User: The target is a DUF4177 domain-containing protein from Roseobacteraceae.

Target sequence: MKMFEHEVLTFDVGSRKGAAEMENTLREWGAMGWEVVSAVPHNAKPQGFLVFMKRETIKGHDASEEAA

Starting minibinder: DEELERKFKNFLRIIKSDYRDLVRRIKRAKSEEDAKEYLKKGRERMLEAFNFFKSRGYVKEDQFTEEDIDKLIEKLSKLKEEVFKEREKS

The predicted pose of the binder on its target:
Amino acid sequence: MKMFEHEVLTFDVGSRKGAAEMENTLREWGAMGWEVVSAVPHNAKPQGFLVFMKRETIKGHDASEEAA
Amino acid sequence: DEELERKFKNFLRIIKSDYRDLVRRIKRAKSEEDAKEYLKKGRERMLEAFNFFKSRGYVKEDQFTEEDIDKLIEKLSKLKEEVFKEREKS
């Protein structure tokens, strides 16, 4: 049974700088093993997004099998 | 500069997520040996993030060091001791 941790990132993409920040942040989180589940418009920010991220939780005995 | 500050905050957010994951794993661990393994792997995960961001220049030595990771792991080790000490009383 796989178990996941989740984080919700908030981005403001109302500028070229903000959009670049979102792209770079997602790339860095991806390098740490986080996957985008979905992105939705932020209901309190007109050009904002909530991005739902997941990553498999730390495994005990079986973690070495997946290291390859 | 402002971009570097955002990079550092992103790194801290990832470390905080690692910490929260470990808290949950320790509290739900079936045994103290499992919790010790989670701490070992969690420390390695935090180090991986630290080395990644440090190598890119996003984390400076006056902002965060490996010693800060060791302090976080020490706090979690004390939590582990509390969790399993309490289970023995029950």
């Amino acid at each position: 049974m796989k178990m996941f941790e989740h984080e919700v990132l908030t981005f403001d993409v109302g500028s070229r700088k903000g959009a670049a920040e979102m792209e770079n942040t997602l790339r860095e989180w991806g390098a740490m093993g986080w996957e985008v589940v979905s992105a939705v418009p932020h209901n309190a920010k007109p050009q904002g997004f909530l991005v739902f991220m997941k990553r498999e939780t730390i495994k005990g005995h079986d973690a070495s099998e997946e290291a390859a | 500069d402002e971009e570097l500050e955002r990079k550092f905050k992103n790194f801290l957010r990832i470390i905080k997520s690692d910490y929260r994951d470990l808290v949950r794993r320790i509290k739900r661990a079936k045994s103290e040996e499992d919790a010790k393994e989670y701490l070992k792997k969690g420390r390695e995960r935090m180090l991986e993030a630290f080395n990644f961001f440090k190598s890119r220049g996003y984390v400076k030595e006056d902002q965060f060091t490996e010693e800060d990771i060791d302090k976080l792991i020490e706090k979690l080790s004390k939590l582990k001791e509390e969790v399993f000490k309490e289970r023995e009383k029950s």

Reply: Every structure and effect on binding here is a computational prediction, not a measurement.

User: Could I14F, in the binder's first helix, cost it some grip?

Reply: Yes, the predicted grip loosens. Phenylalanine keeps isoleucine's contacts with target W29 and M32 and adds W34, but binder N10 and S17 lose their hydrogen bonds to target W29 and E7. The ring may displace its neighbours.

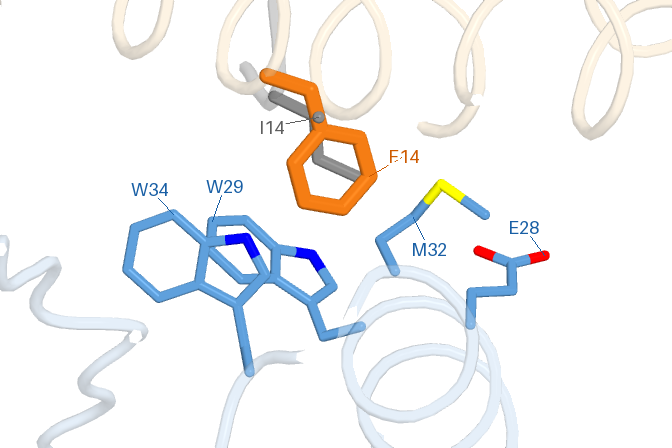
I14F near target W29, M32 and W34, with the old side chain gray, the new one orange and target residues blue. Here and below, any dashes link polar atoms that lie close in one sampled model; the text follows the consensus of the predictions, so the two can differ.

User: True or false: relative to the running best, I14M favors binding.

Reply: False; predicted binding is essentially unaffected. Methionine also lies against target W29 and M32, so a flexible hydrophobic chain seems to fit.

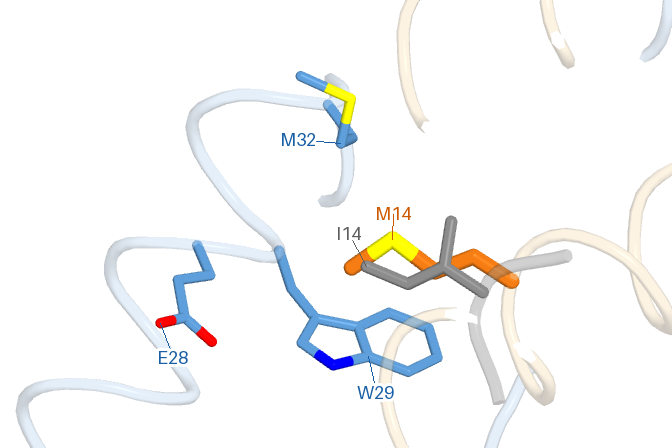
I14M beside target W29 and M32.

User: Is S17R, in the first helix, worth keeping?

Reply: No, predicted binding declines sharply. Serine hydrogen-bonds to target E7 and nestles against E7 and W34. The variant has no reliable pose, perhaps because arginine is too large there.

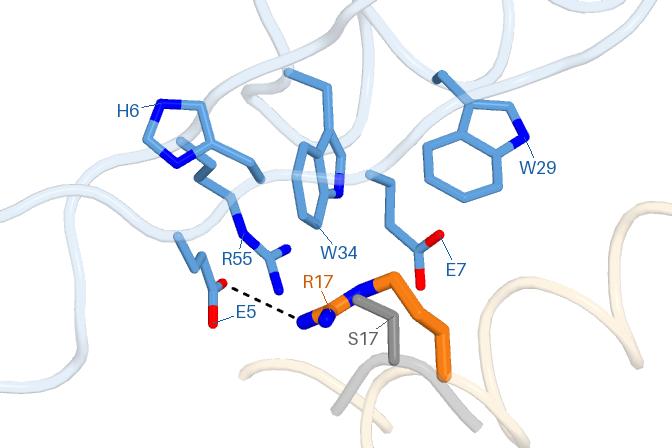
S17R among target E7, W34 and R55.

User: Will K41F, in the second helix, let the binder engage more strongly?

Reply: No, about as strongly in the model. Lysine touches target I58 and hydrogen-bonds to the backbone of K59 and G60. Phenylalanine rests on those last two instead, which may compensate.

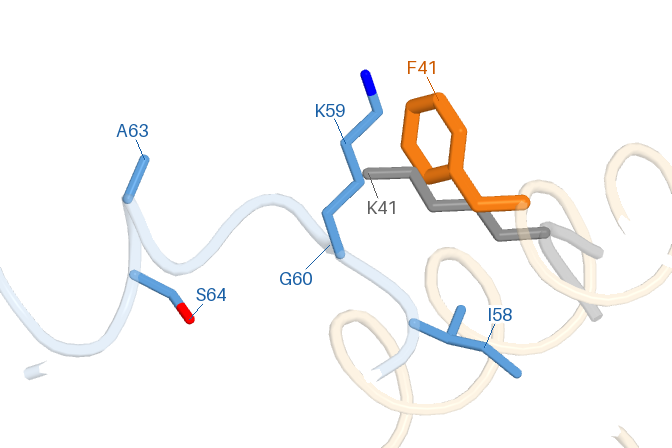
K41F beside target I58, K59 and G60.

User: Would swapping the running best for the A49Y variant improve our hit?

Reply: No, it is a large predicted setback. This second-helix alanine only grazes target M32. With tyrosine the binder cannot be placed confidently, suggesting too little room for a ring.

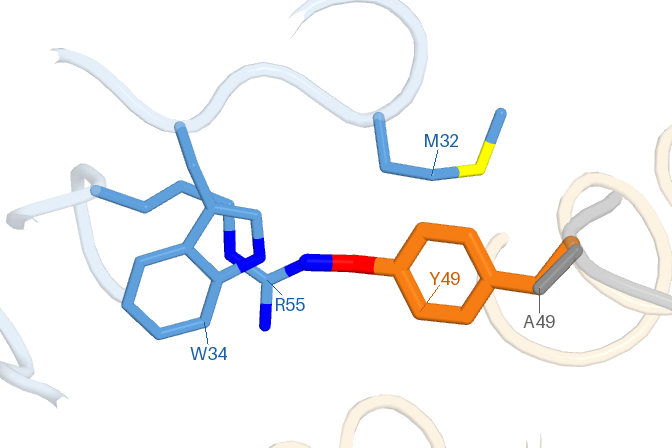
A49Y near target M32, W34 and R55.

User: K7I, in the first helix: good idea or bad idea for binding?

Reply: Good idea; predicted affinity rises, and the mutation enters the running best. Isoleucine still touches target E28 but gives up lysine's salt bridge. Binder R6 switches its own bridge from target E21 to E28 and hydrogen-bonds to target T25, so removing lysine may free a better partner for it.

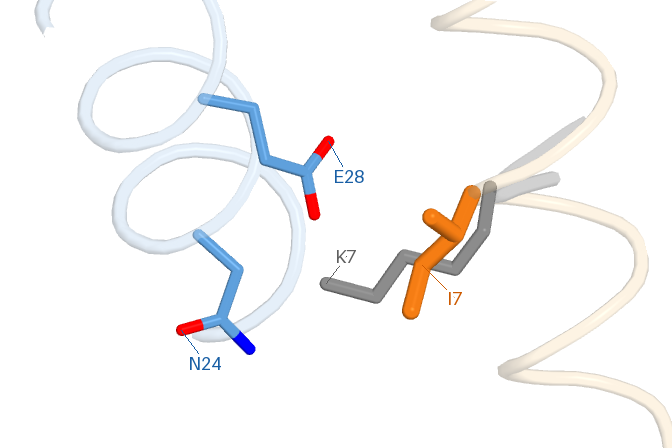
K7I beside target N24 and E28.

User: Could R6K, next door, loosen the binder's grip?

Reply: Yes, the modelled grip loosens greatly. Lysine pairs with target E21 in place of arginine's bonds to T25 and E28, and binder I7 loses target E28 too. Positive charge alone appears insufficient.

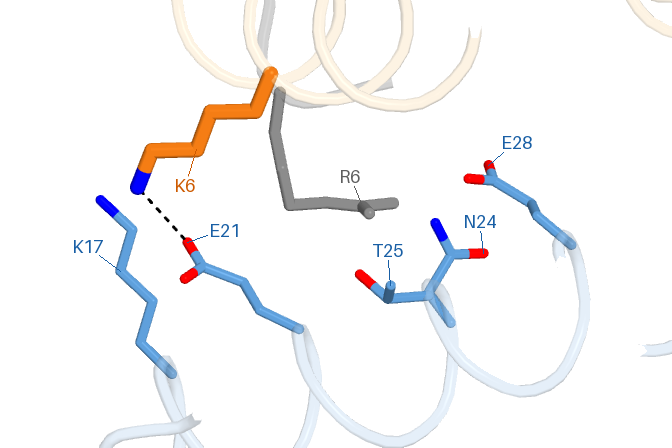
R6K near target E21, T25 and E28.

User: True or false: R45A, in the second helix, favors binding.

Reply: False; it is predicted to disfavor binding heavily. Arginine forms a salt bridge with target E5, hydrogen-bonds to the E56 backbone and leans on R55 despite their like charges. Alanine offers neither that reach nor that charge, and no dependable pose emerges.

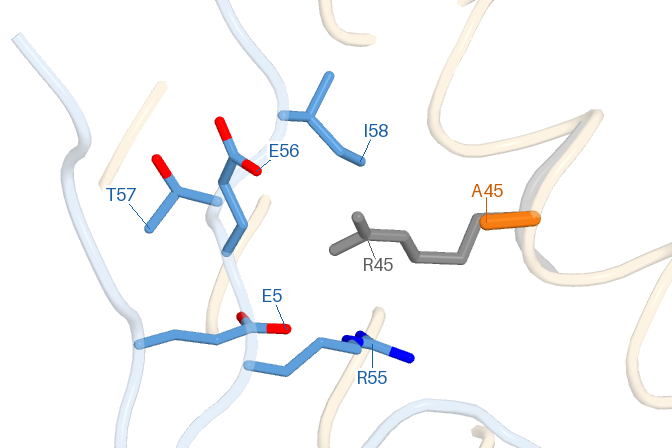
R45A near target E5, R55 and E56.

User: If D18W were adopted in the first helix, would it be worth keeping?

Reply: No, computed binding falls steeply. Aspartate, though close to the target's acidic E5, forms a salt bridge with target R55. Tryptophan leaves the placement uncertain, possibly through lost charge or added bulk.

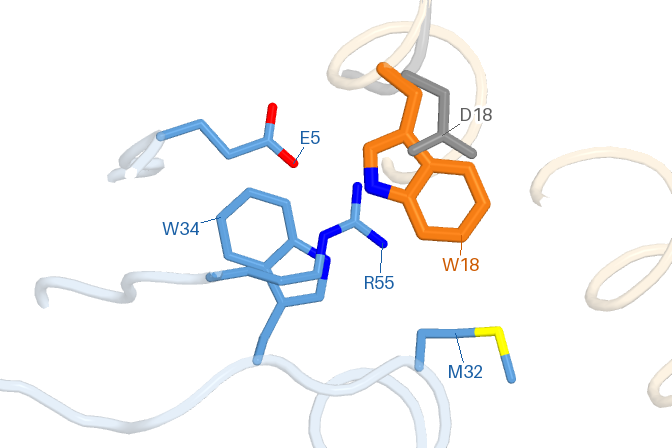
D18W laid onto the earlier design's pose, near target E5 and R55.

User: Will I7Y make the binder engage more strongly?

Reply: No, much less strongly by prediction. Tyrosine keeps the contact with target E28 and hydrogen-bonds to N24, but binder R6 loses its bridge to target E28, and binder N10 its packing against target W29. The new bond apparently cannot repay that disruption.

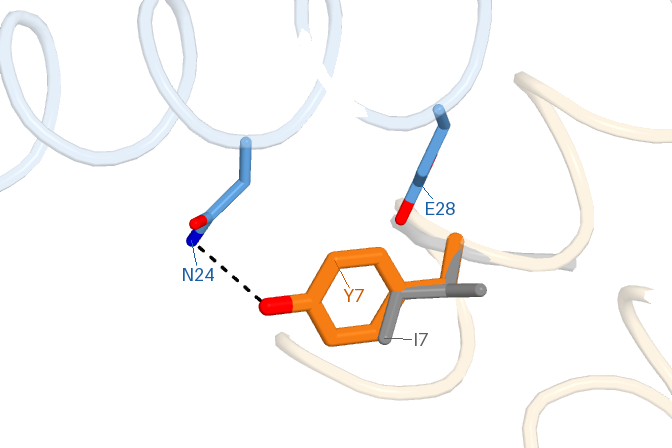
I7Y beside target N24 and E28.

User: Would switching to Y38E, in the second helix, improve our hit?

Reply: No, a major setback is expected. Tyrosine covers G60 in a target loop, while glutamate yields no trustworthy pose. A flat ring may suit that backbone better than a charge does.

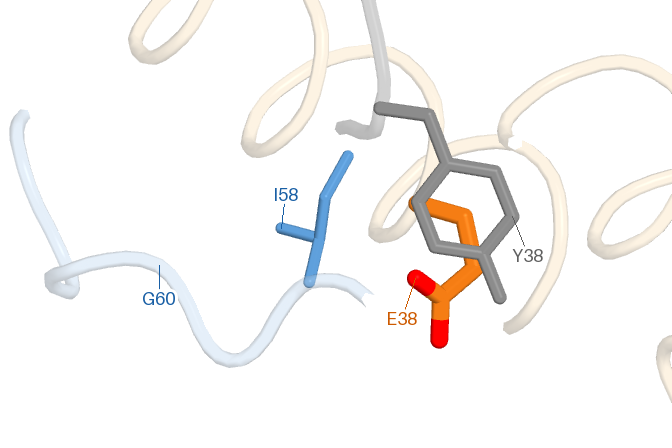
Y38E near target I58 and G60.

User: N10T, in the first helix: good idea or bad?

Reply: Good idea; computed affinity rises, and it joins K7I in the running best. Threonine stays against target W29 while dropping asparagine's hydrogen bonds to E28 and W29. The contacts alone do not explain the gain.

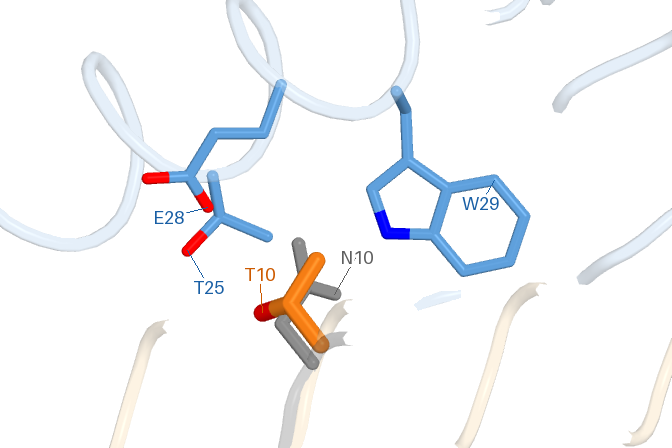
N10T beside target E28 and W29.

User: Could R45I cost the binder some grip?

Reply: Yes, much of its predicted grip. Isoleucine cannot reproduce arginine's bonds to target E5 and the E56 backbone, which may be why no convincing pose appears.

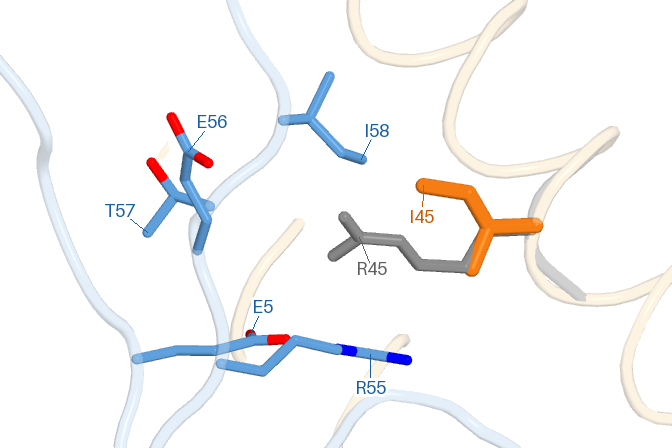
R45I laid onto the earlier design's pose, near target E5, R55 and E56.

User: True or false: R6I favors binding.

Reply: False; modelled binding is far weaker, with no reliable placement. A hydrocarbon chain presumably cannot replace arginine's polar links to target T25 and E28.

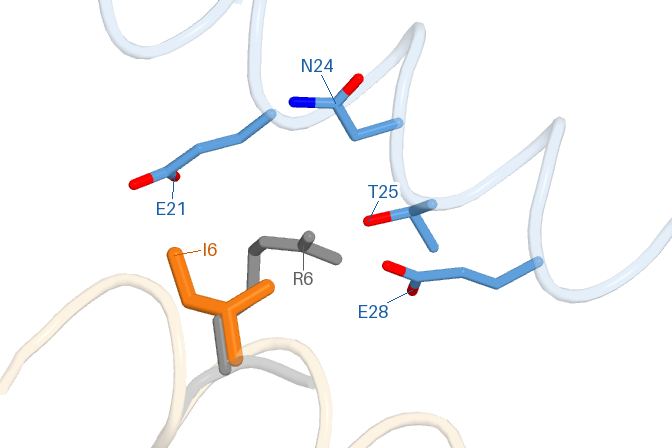
R6I laid onto the earlier design's pose, near target T25 and E28.

User: Would R6Q be worth adopting?

Reply: No, predicted binding drops sharply, and the pose is again uncertain. Glutamine can hydrogen-bond, but it is shorter than arginine and cannot form the salt bridge to target E28.

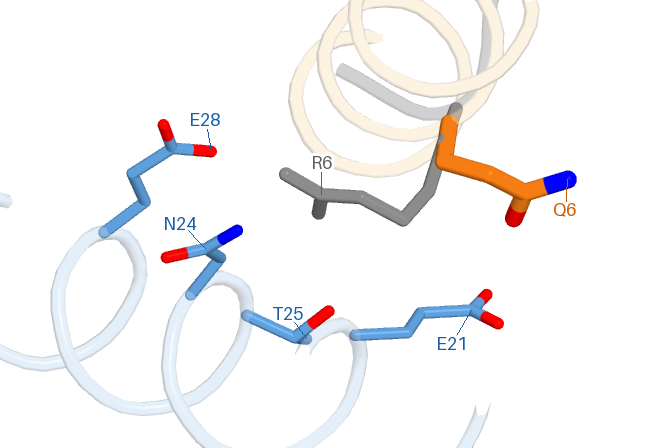
R6Q near target E21, T25 and E28.

User: Will D21N, in the first helix, let the binder engage more strongly?

Reply: Yes, more strongly in the prediction, so the running best takes it on. Aspartate sits against target E5, acid beside acid. Asparagine keeps that contact and adds a hydrogen bond, probably relieving repulsion, although binder L22 loses touch with target I58.

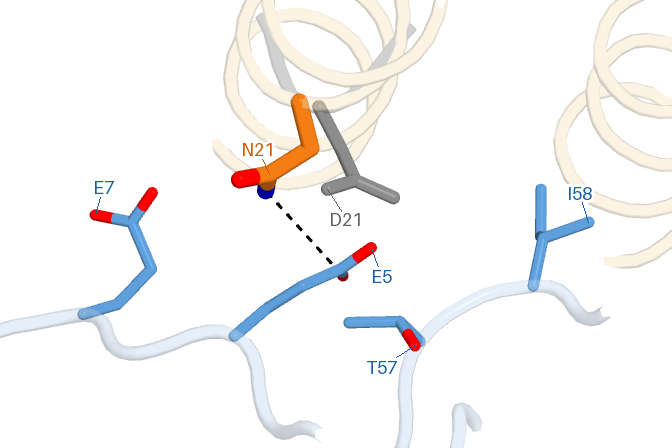
D21N near target E5 and I58.

User: Would swapping in E3Y, early in the first helix, improve our hit?

Reply: No, it is a large computed setback. Glutamate lies near the like-charged target E21, yet tyrosine finds no steady contact, and binder N21 loses its hydrogen bond to target E5. Why that distant bond goes is unclear.

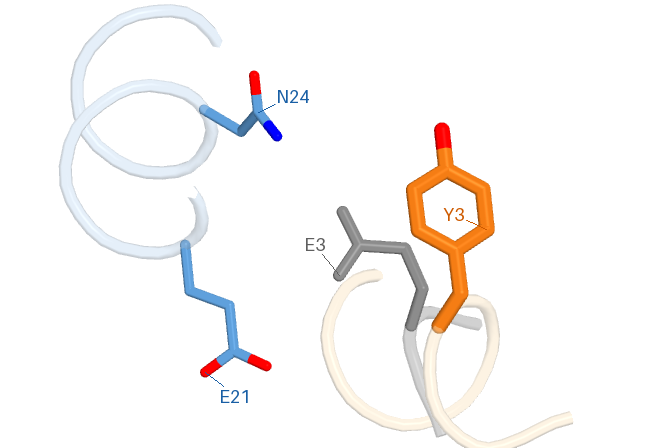
E3Y near target E21 and N24.

User: E33I, in the second helix: good idea or bad?

Reply: Neither, really; predicted binding holds steady, and the mutation is not kept. Isoleucine settles against target H61, which glutamate only brushes, and binder R25 gains a hydrogen bond to target T57, without evident benefit.

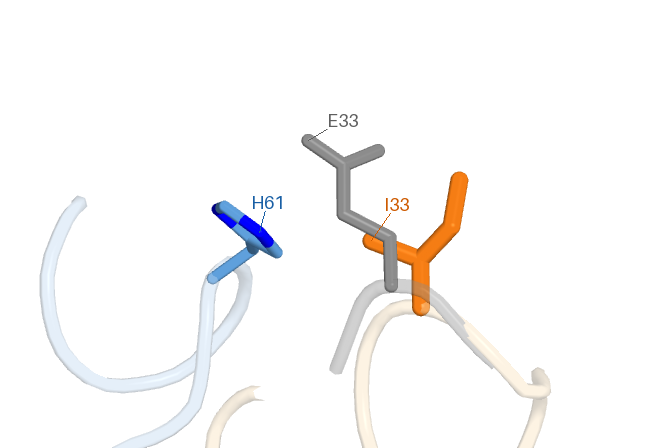
E33I beside target H61.

User: Could R45I cost grip in a trial with D21N present?

Reply: Yes, the predicted grip again loosens greatly, with no dependable pose. Binder N21's bond to target E5 apparently cannot make up for losing arginine's links to E5 and E56 and its packing against R55 and I58.

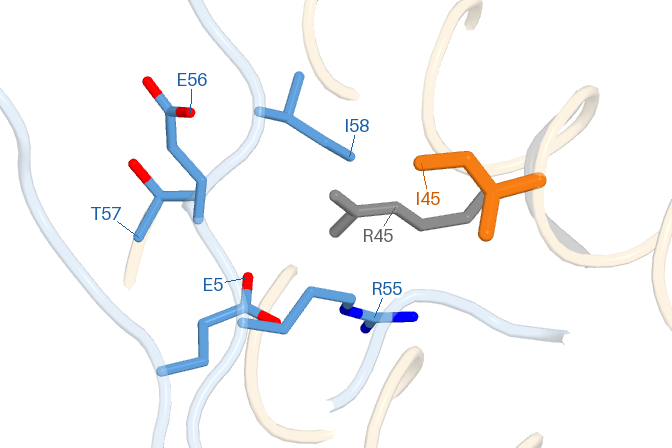
R45I laid onto the earlier design's pose, near target E5, E56 and I58.

User: Which design comes out best, and what does this target want?

Reply: The best carries K7I, N10T and D21N. It is predicted to bind far better than the start, with a confidently modelled interface.

Final sequence: DEELERIFKTFLRIIKSDYRNLVRRIKRAKSEEDAKEYLKKGRERMLEAFNFFKSRGYVKEDQFTEEDIDKLIEKLSKLKEEVFKEREKS

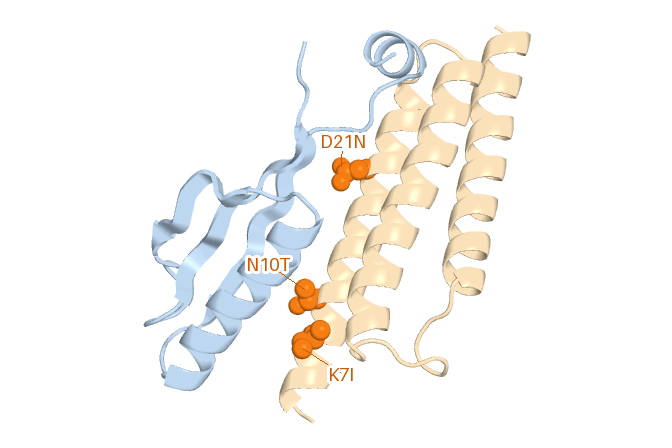
The final complex, with the target pale blue, the binder pale orange and side chains that differ from the start as orange spheres.

The predictions favor a first helix that meets the target's acids with arginines and neutral hydrogen-bond donors. Binder R6 bonds to target T25 and E28, and lysine, glutamine and isoleucine all fall far short there. Binder S17 bonds to target E7, as do the unvaried binder R13 and R20. Facing target E5, binder N21 is preferred to aspartate, while binder D18 suits the basic target R55.

They also favor moderately sized packing residues: binder I7 against target E28, isoleucine or methionine at 14 against target W29 and M32, and threonine at 10, though it has no steady contact in the final model. On the second helix, they favor keeping binder R45 for target E5 and E56, and binder Y38 for the target loop at K59 and G60.

They disfavor the aromatic replacements tried at binder positions 3, 7, 14, 18 and 49, and arginine at 17. Extra hydrophobic contact at 33 or 41 brings no predicted gain, and a new contact is best judged alongside the existing bonds it may disturb.